**Paired edits to a minibinder against a YgaB-like protein**

The target is a YgaB-like protein from Bacillaceae, and the sequence shown may be one domain of it.

Target sequence: MQVFDELVSRQLQTMDQLIKIQEEIERCQEIENQLFELEDLSKLSSIQDEIHIMRTELKAIQNTFLLQTQQIIKSFSEEKKLALK

Starting binder sequence: SSERRAEMYERMEAANQALLAKMQAGMDPKEAAREMLKELEEEGDPDDPFVKIMKEQYKMIIA

A model of the two together, with the target as the first chain:
């Protein structure tokens, strides 16, 4: 129970990170749209680089969340095997 | 807040248990994830960040 609770707590921490980075990406995309309409090519290129960096971070955080889910699956399978003894 | 965090903990735990229950019934993880994704697409609030994140999670398992 306590080990399972800790795994879920880690999943929630990662989920909070996913929400935050997605919100920041969306905010930057709104700025990107404004800069595109103003034809400010220098600032447009800068914001596009920032969005790319954040999307790379998003992918890394998504992979962390996947690994945490896989830990839950593995922990359940191992606990089931022990209970059959 | 404490209430919001407790609610999200319960939602996360329920999602994990639902996935595990499908696997207990004989589905492999990809098949179980397809079932979870279908349920979210049919019944989940598309504007809920939890729903959005979990849909992407299940897509990653399926791939």
């Amino acid at each position: 129970m306590q080990v399972f609770d800790e795994l879920v707590s880690r999943q929630l921490q990662t989920m909070d990170q996913l929400i935050k980075i997605q919100e920041e990406i969306e905010r930057c995309q709104e700025i990107e749209n404004q800069l595109f309409e103003l034809e400010d090519l220098s600032k447009l290129s800068s914001i596009q680089d920032e969005i790319h960096i954040m999307r790379t971070e998003l992918k890394a955080i998504q992979n962390t969340f996947l690994l945490q889910t896989q830990q839950i699956i593995k922990s359940f399978s191992e606990e089931k095997k022990l209970a059959l003894k | 807040s404490s209430e919001r965090r407790a609610e999200m903990y319960e939602r996360m735990e329920a999602a994990n248990q639902a996935l595990l229950a499908k696997m207990q019934a004989g589905m492999d993880p990809k098949e179980a994830a397809r079932e979870m994704l279908k349920e979210l697409e049919e019944e989940g609030d598309p504007d809920d960040p939890f729903v959005k994140i979990m849909k992407e999670q299940y897509k990653m398992i399926i791939a």

Every structure and every outcome below is a prediction model's view of the interface; nothing here is measured at the bench.

Mutant 1. This mutant carries Q57M/M60E. Next to the template (the best design so far, here the starting design), it is predicted to bind the target equally well. Both positions lie on the binder's third helix. Q57 rests on target residues F65 and L66, and M57 keeps both while adding T69. M60 covers Q62, N63 and L66; E60 keeps only L66 but forms a salt bridge with the target's K59. The new charge pair may offset the lost nonpolar contact. The template stays as it is.

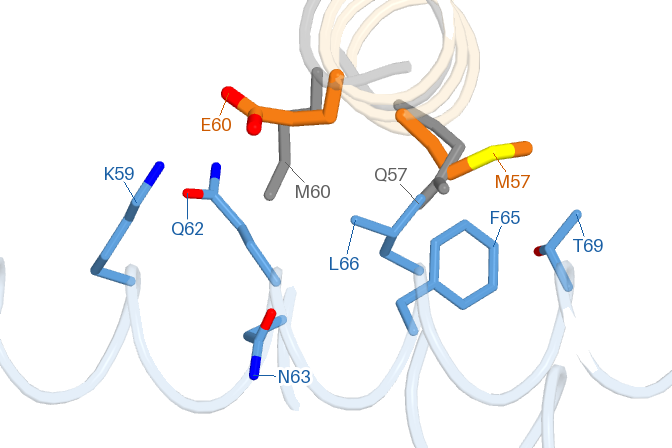
Close-up of Q57M/M60E with target residues K59, Q62, N63, F65, L66 and T69; the old side chains are gray, the new ones orange and the target's residues blue. The close-ups each come from a single predicted structure, whose polar contacts are dashed; some don't hold up in repeat predictions, and the text doesn't count them.

Mutant 2. Given F50L/E56G, the model would expect binding that is greatly diminished. Both edits are on the third helix. In the template, F50 lies against the target's M15, and L50 only grazes it. E56 has slight contact with Q62, and G56 has none. On the first helix, binder residue M8 gains L12 and I19 and M12 gains M15, but M12 leaves V8 and Y9 loses its hydrogen bond to D5. One plausible factor is that leucine, smaller than phenylalanine, fills less of the space beside M15, although the pair does not isolate either edit. Neither is carried forward.

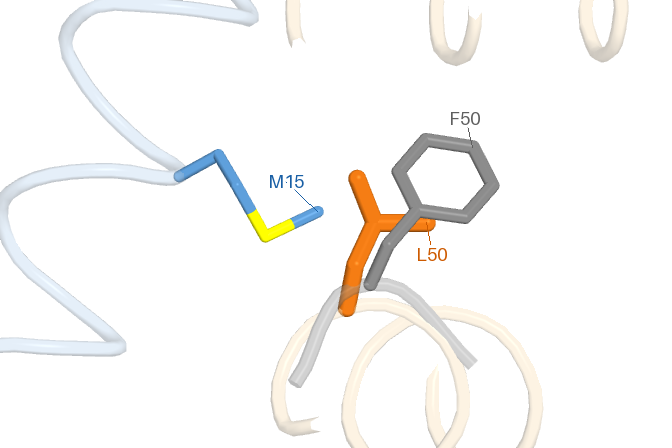
Close-up of F50L with target residue M15.

Mutant 3. For the binder carrying M12S/I53F, the predicted association with the target is strongly disfavored relative to the template. M12, on the first helix, covers V8, Q11, L12 and F65, whereas S12 touches only M15. I53, on the third helix, sits among M15, L18, I19 and F65; F53 meets L18, Q62 and F65. The whole binder shifts. Its S1 backbone now hydrogen-bonds to E23, R4 forms a salt bridge with E26 and R5 reaches I19, while Y9 loses both D5 and V8 and E13 moves away from D5. Small, polar serine probably makes a poor substitute for methionine on this nonpolar surface, but the share due to I53F is unknown. The template is kept.

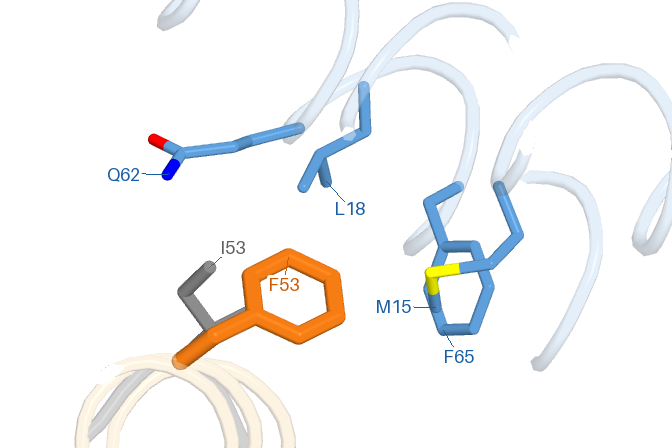
Close-up of I53F with target residues M15, L18, Q62 and F65, the old binder laid onto the new pose.

Mutant 4. This mutant carries Y9W/P49A, and next to the template it is predicted to bind the target equally well. Y9, on the first helix, hydrogen-bonds to D5 and lies on V8 and L12. W9 has no such hydrogen bond, but it covers D5, V8, S9 and L12. On the third helix, A49 keeps the contact that P49 makes with I19. The larger aromatic surface of tryptophan may make up for the missing hydrogen bond. The template does not change.

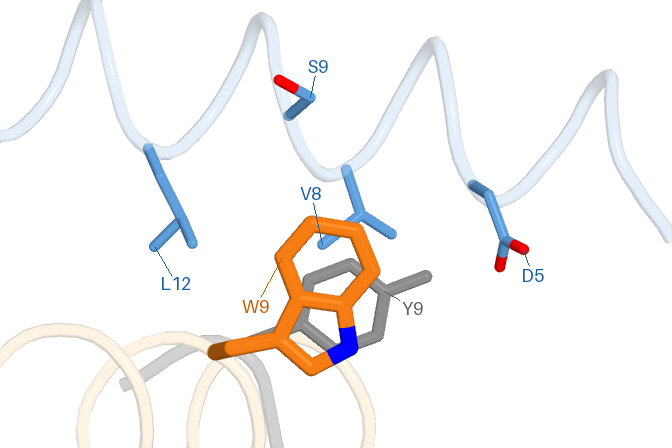
Close-up of Y9W with target residues D5, V8, S9 and L12.

Mutant 5. Given R5L/E56R, the model would expect binding that is greatly diminished. R5, near the start of the first helix, has only slight contact with S9, L12 and D16, and L5 settles on D16. On the third helix, E56 grazes Q62, while R56 hydrogen-bonds to Q22 and Q62. Elsewhere the side chain of Q57 gains a hydrogen bond to the backbone of F65, M8 gains I19 and M12 gains M15. Against this, Y9 loses its hydrogen bond to D5 and M12 leaves V8. The gains outnumber the losses, so the contacts do not explain the size of the predicted drop. Neither edit is kept.

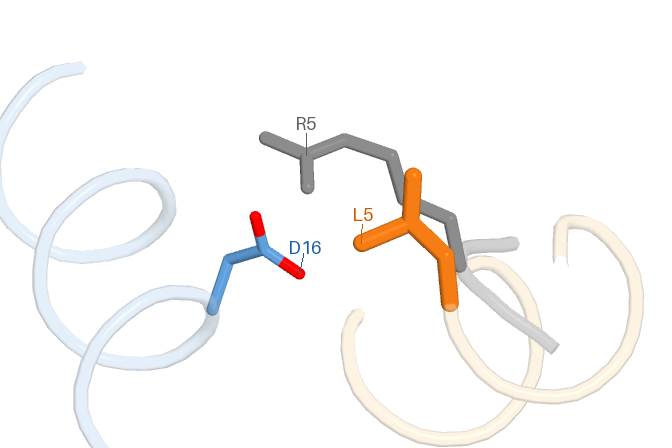
Close-up of R5L with target residue D16, the old binder laid onto the new pose.

Mutant 6. For the binder carrying F50I/E56T, the predicted association with the target is strongly disfavored relative to the template. On the third helix, F50 lies on M15; I50 leaves it and only brushes I19. T56 loses the slight contact that E56 has with Q62. The binder shifts, so that R4 pairs with E26 and R5 pairs with E23 and rests on I19, while Y9 gives up D5, V8 and L12. As with F50L, a smaller aliphatic side chain may not hold the place of the phenylalanine ring, though E56T is changed at the same time. The template stands.

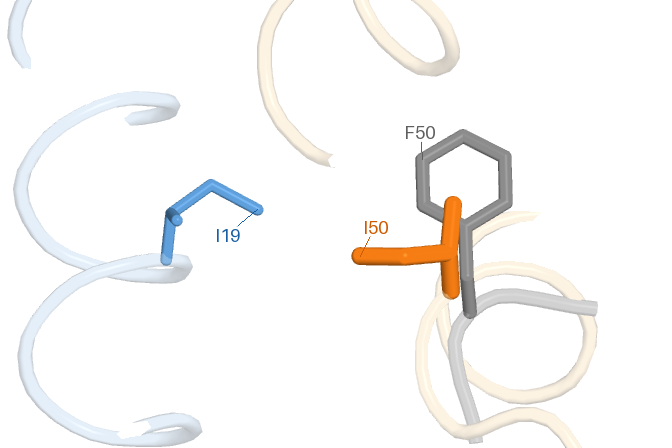
Close-up of F50I with target residue I19, the old binder laid onto the new pose.

Mutant 7. This mutant carries L20I/Q57K, and next to the template it is predicted to bind the target worse. L20, on the first helix, lies on I72 and F76; I20 keeps F76 but exchanges I72 for I73. On the third helix, Q57 touches F65 and L66, whereas K57 touches F65 and T69 and hydrogen-bonds to T69. M12 gains M15, and L19 loses I73. A positive charge next to F65 may be costly despite the new hydrogen bond, but L20I could equally contribute. The template is unchanged.

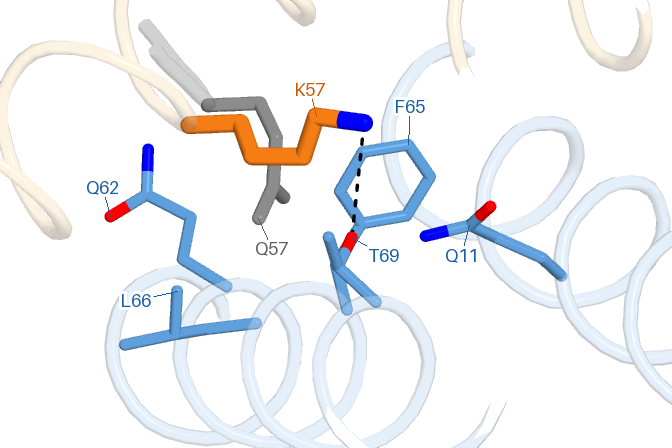
Close-up of Q57K with target residues Q11, Q62, F65, L66 and T69.

Mutant 8. Given K52R/Q57N, the model would expect binding that is improved. Both positions are on the third helix. K52 has no lasting contact with the target, and R52 forms a salt bridge with E26. Q57 lies on F65 and L66; N57 keeps F65, gives up L66 and hydrogen-bonds to T69. The pairing of opposite charges at E26 is a likely contributor, but the two edits are not separated. Both K52R and Q57N are carried forward, and this mutant becomes the template.

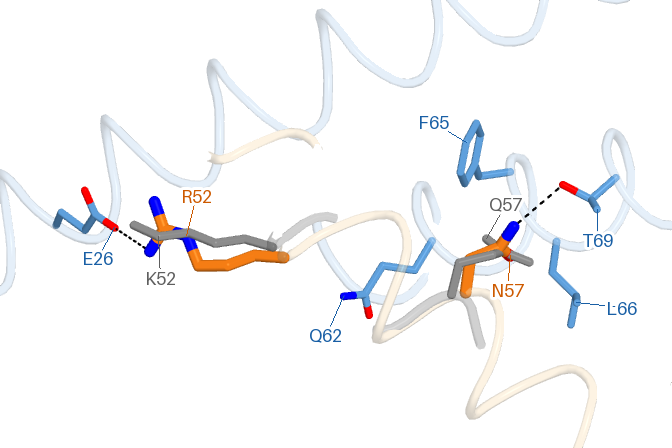
Close-up of Q57N/K52R with target residues E26, Q62, F65, L66 and T69.

Mutant 9. For the binder carrying M12Y/M23W, the predicted association with the target is strongly disfavored relative to the template. Both positions are on the first helix. In the template, M12 covers V8, Q11 and F65, and M23 covers I73 and F76. For the mutant the model settles on no reliable placement, so the contacts of Y12 and W23 cannot be read. Two bulky, rigid rings may not fit where flexible methionines do, but which one matters more is unknown. The template is kept.

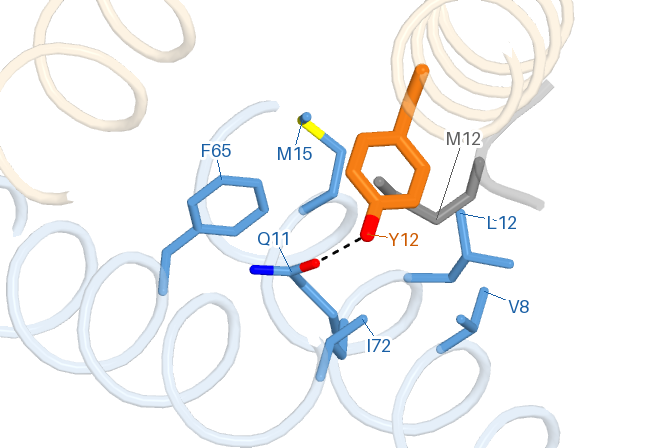
Close-up of M12Y with target residues V8, Q11, L12, M15, F65 and I72.

Mutant 10. This mutant carries M23A/I53M, and next to the template it is predicted to bind the target equally well. On the first helix, M23 lies on I73 and F76, while A23 has only slight contact with I73 and S77. On the third helix, I53 touches M15, L18, I19 and F65; M53 keeps M15 and L18 and adds Q22. Around them, M12 gains M15, E13 gains F4 and L20 trades I72 for I73, while P29, on the second helix, loses I73. Nonpolar contacts gained nearby may balance those lost. Neither edit is carried forward.

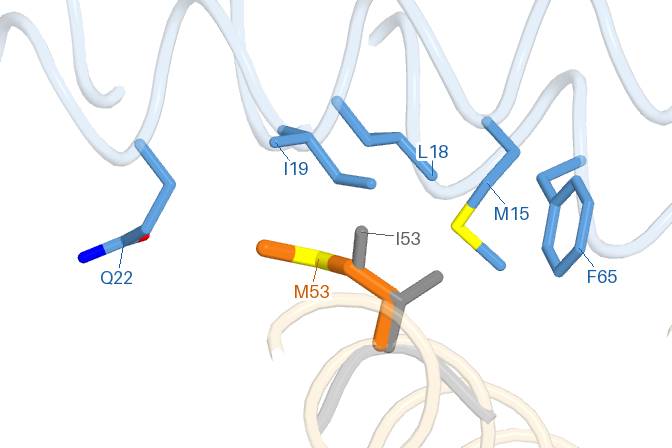
Close-up of I53M with target residues M15, L18, I19, Q22 and F65.

Mutant 11. Given I53Y/E56Q, the model would expect binding that is essentially unaltered. On the third helix, Y53 keeps I53's contacts with M15 and L18 but not those with I19 and F65. E56 merely grazes Q62, and Q56 hydrogen-bonds to it. On the first helix, M12 gains M15, and E13 and N16 both gain F4; M60 loses N63. The added contacts plausibly compensate for what I53 gives up. The template remains the same.

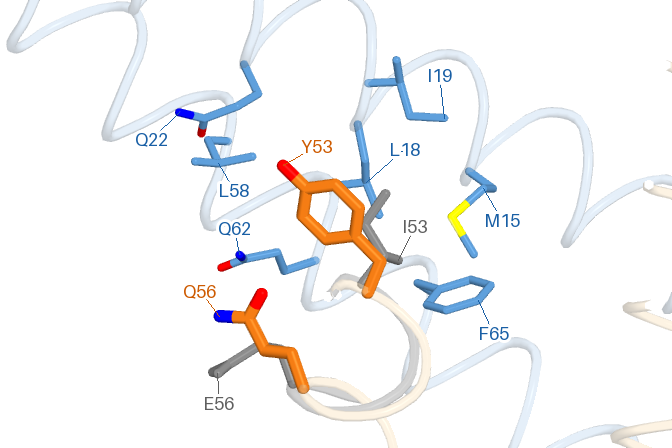
Close-up of I53Y/E56Q with target residues M15, L18, I19, Q22, L58, Q62 and F65.

Mutant 12. For the binder carrying N16E/F50V, the predicted association with the target is strongly disfavored relative to the template. N16, on the first helix, hydrogen-bonds to Q11 and rests on I72; E16 loses both and lies against M15. On the third helix, F50 covers M15, and V50 touches nothing steadily. The binder shifts: R4 pairs with E26, R5 exchanges L12 for I19 and E23, and Y9 loses D5 and V8. A charged side chain against nonpolar M15 is a likely handicap, though the loss of the F50 ring may matter as much. The template stays.

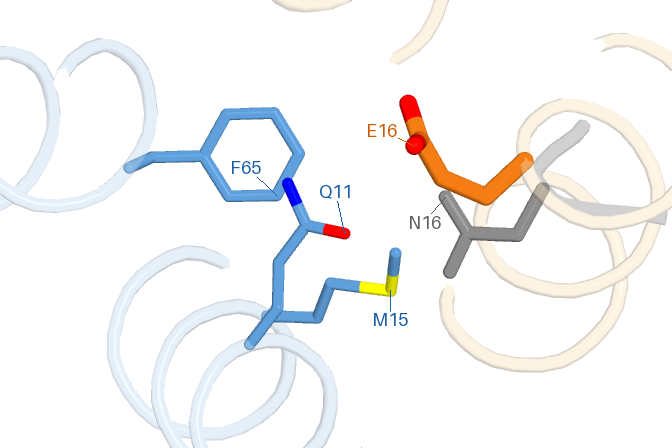
Close-up of N16E with target residues Q11, M15 and F65, the old binder laid onto the new pose.

Mutant 13. This mutant carries Q24T/M60A, and next to the template it is predicted to bind the target equally well. Q24, toward the end of the first helix, lies on F76, which the shorter T24 hardly reaches. On the third helix, M60 covers Q62, N63 and L66, and A60 retains only L66. Since contact shrinks at both places without a predicted penalty, these side chains may contribute little in the template. The edits are not carried forward.

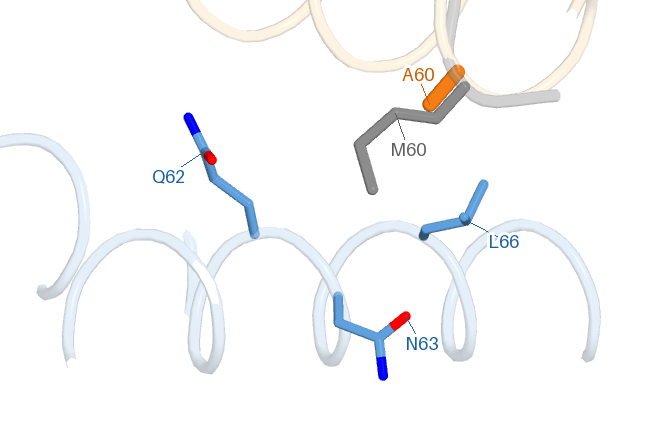
Close-up of M60A with target residues Q62, N63 and L66.

Mutant 14. Given Q17K/Q24D, the model would expect binding that is improved. Both positions are on the first helix. Q17 has no lasting contact with the target, and K17 lies on F4. Q24 rests on F76; D24 keeps that contact and adds a salt bridge with K80. Nearby, M12 gains M15, and E13 and N16 both gain F4. The opposite charges of D24 and K80 offer a reasonable explanation, but Q17K is not tested separately. Both edits are carried forward, joining K52R and Q57N in the new template.

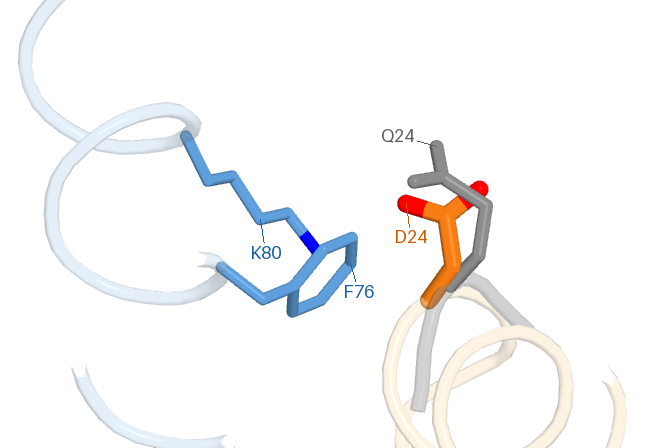
Close-up of Q24D with target residues F76 and K80.

Mutant 15. For the binder carrying M8L/M23N, the predicted association with the target is disfavored relative to the template. Both positions are on the first helix. M8 only skims L12 and M15, while L8 lies on L12 and I19. M23 covers I73 and F76, and N23 has slight contact with I73 alone. L20 gains F4 and I73, but Y9 loses its hydrogen bond to D5, M12 leaves V8 and E13 leaves F4. A polar amide suits the nonpolar I73 and F76 poorly, which may account for part of the drop. The template is unchanged.

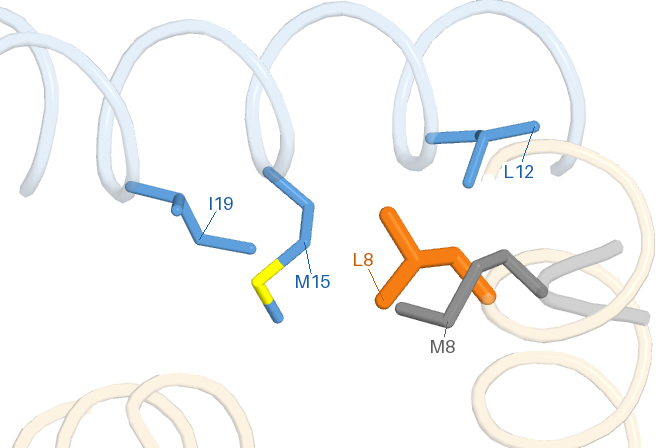
Close-up of M8L with target residues L12, M15 and I19.

Mutant 16. This mutant carries M12L/L20F, and next to the template it is predicted to bind the target equally well. Both positions are on the first helix. L12 keeps M12's contacts with Q11, L12, M15 and F65 and loses only V8. F20 keeps L20's contacts with I72 and F76 and adds F4. Each edit exchanges one nonpolar side chain for another, which probably explains the small effect. The template stays as it is.

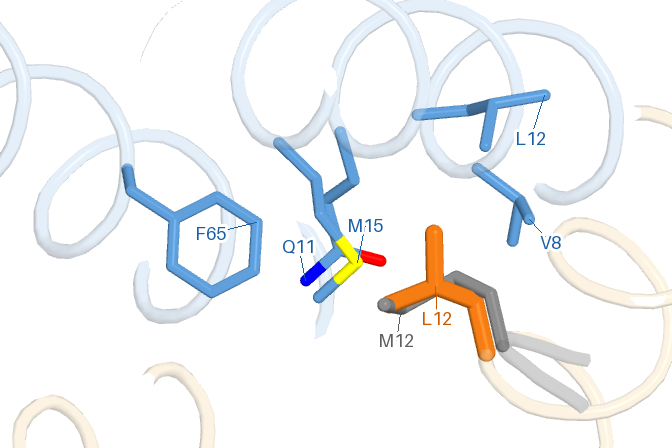
Close-up of M12L with target residues V8, Q11, L12, M15 and F65.

Mutant 17. Given N16M/N57F, the model would expect binding that is greatly diminished. On the first helix, N16 hydrogen-bonds to Q11 and rests on F4 and I72; M16 still touches Q11 and I72, without the hydrogen bond. On the third helix, N57 lies on F65 and hydrogen-bonds to T69, whereas F57 covers F65, L66 and T69 by packing alone. L19 and P29 both lose I73, and M60 loses N63. Losing two hydrogen bonds at once may outweigh the added nonpolar contact. Neither edit is kept.

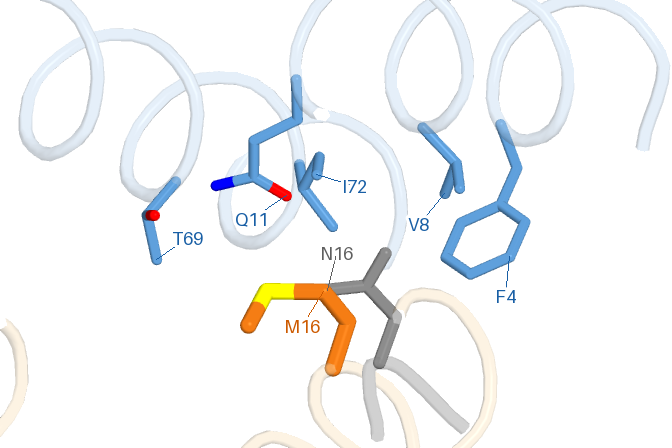
Close-up of N16M with target residues F4, V8, Q11, T69 and I72.

The best design overall is mutant 14, which is the starting binder with Q17K, Q24D, K52R and Q57N. It is predicted to bind better than the start, and its modelled interface is confident.

Final binder sequence: SSERRAEMYERMEAANKALLAKMDAGMDPKEAAREMLKELEEEGDPDDPFVRIMKENYKMIIA

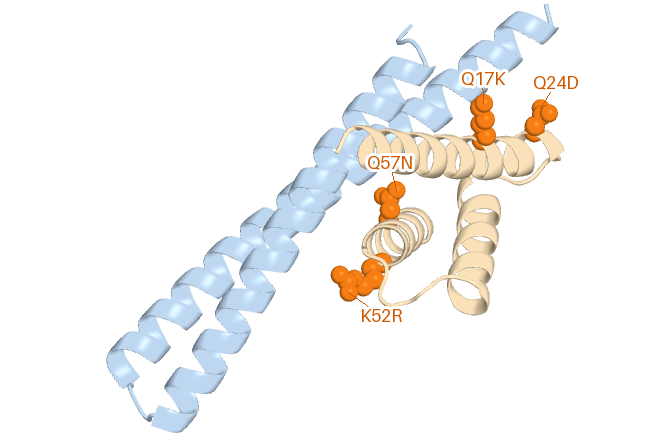
The whole final complex, with the target pale blue, the binder pale orange and the side chains that differ from the start shown as orange spheres.

What this target wants from a binder, as far as the predictions go, is a nonpolar core with well-placed polar partners at selected points. On the first helix, position 12 favors a flexible nonpolar side chain: leucine matches methionine, while serine and tyrosine appear only in mutants that fare far worse. Position 9 favors an aromatic residue, tyrosine or tryptophan, over V8 and L12. Position 20 accepts leucine or phenylalanine. On the third helix, the predictions favor keeping F50 against M15, since leucine, isoleucine and valine all appear in strongly disfavored pairs, though never alone. Position 53 is more forgiving, as methionine and tyrosine are both tolerated.

The polar points matter too. Asparagine is favored at position 16, beside Q11, and at position 57, beside T69; a hydrogen bond at 57 is not sufficient, because the lysine mutant forms one and still ranks worse. Charges seem most useful opposite a partner, as with R52 and the target's E26 or D24 and its K80. K17, which lies on F4, arrives together with D24, so its own value is uncertain. Positions 49 and 60 tolerate change.

The predictions advise against glutamate or methionine at 16, phenylalanine at 57, and large rings at 12 and 23 together. They also give reason for caution with glycine, threonine or arginine at 56, where only glutamine holds level. Because every mutant combines two edits, each of these cautions belongs to a pair before it belongs to a single residue.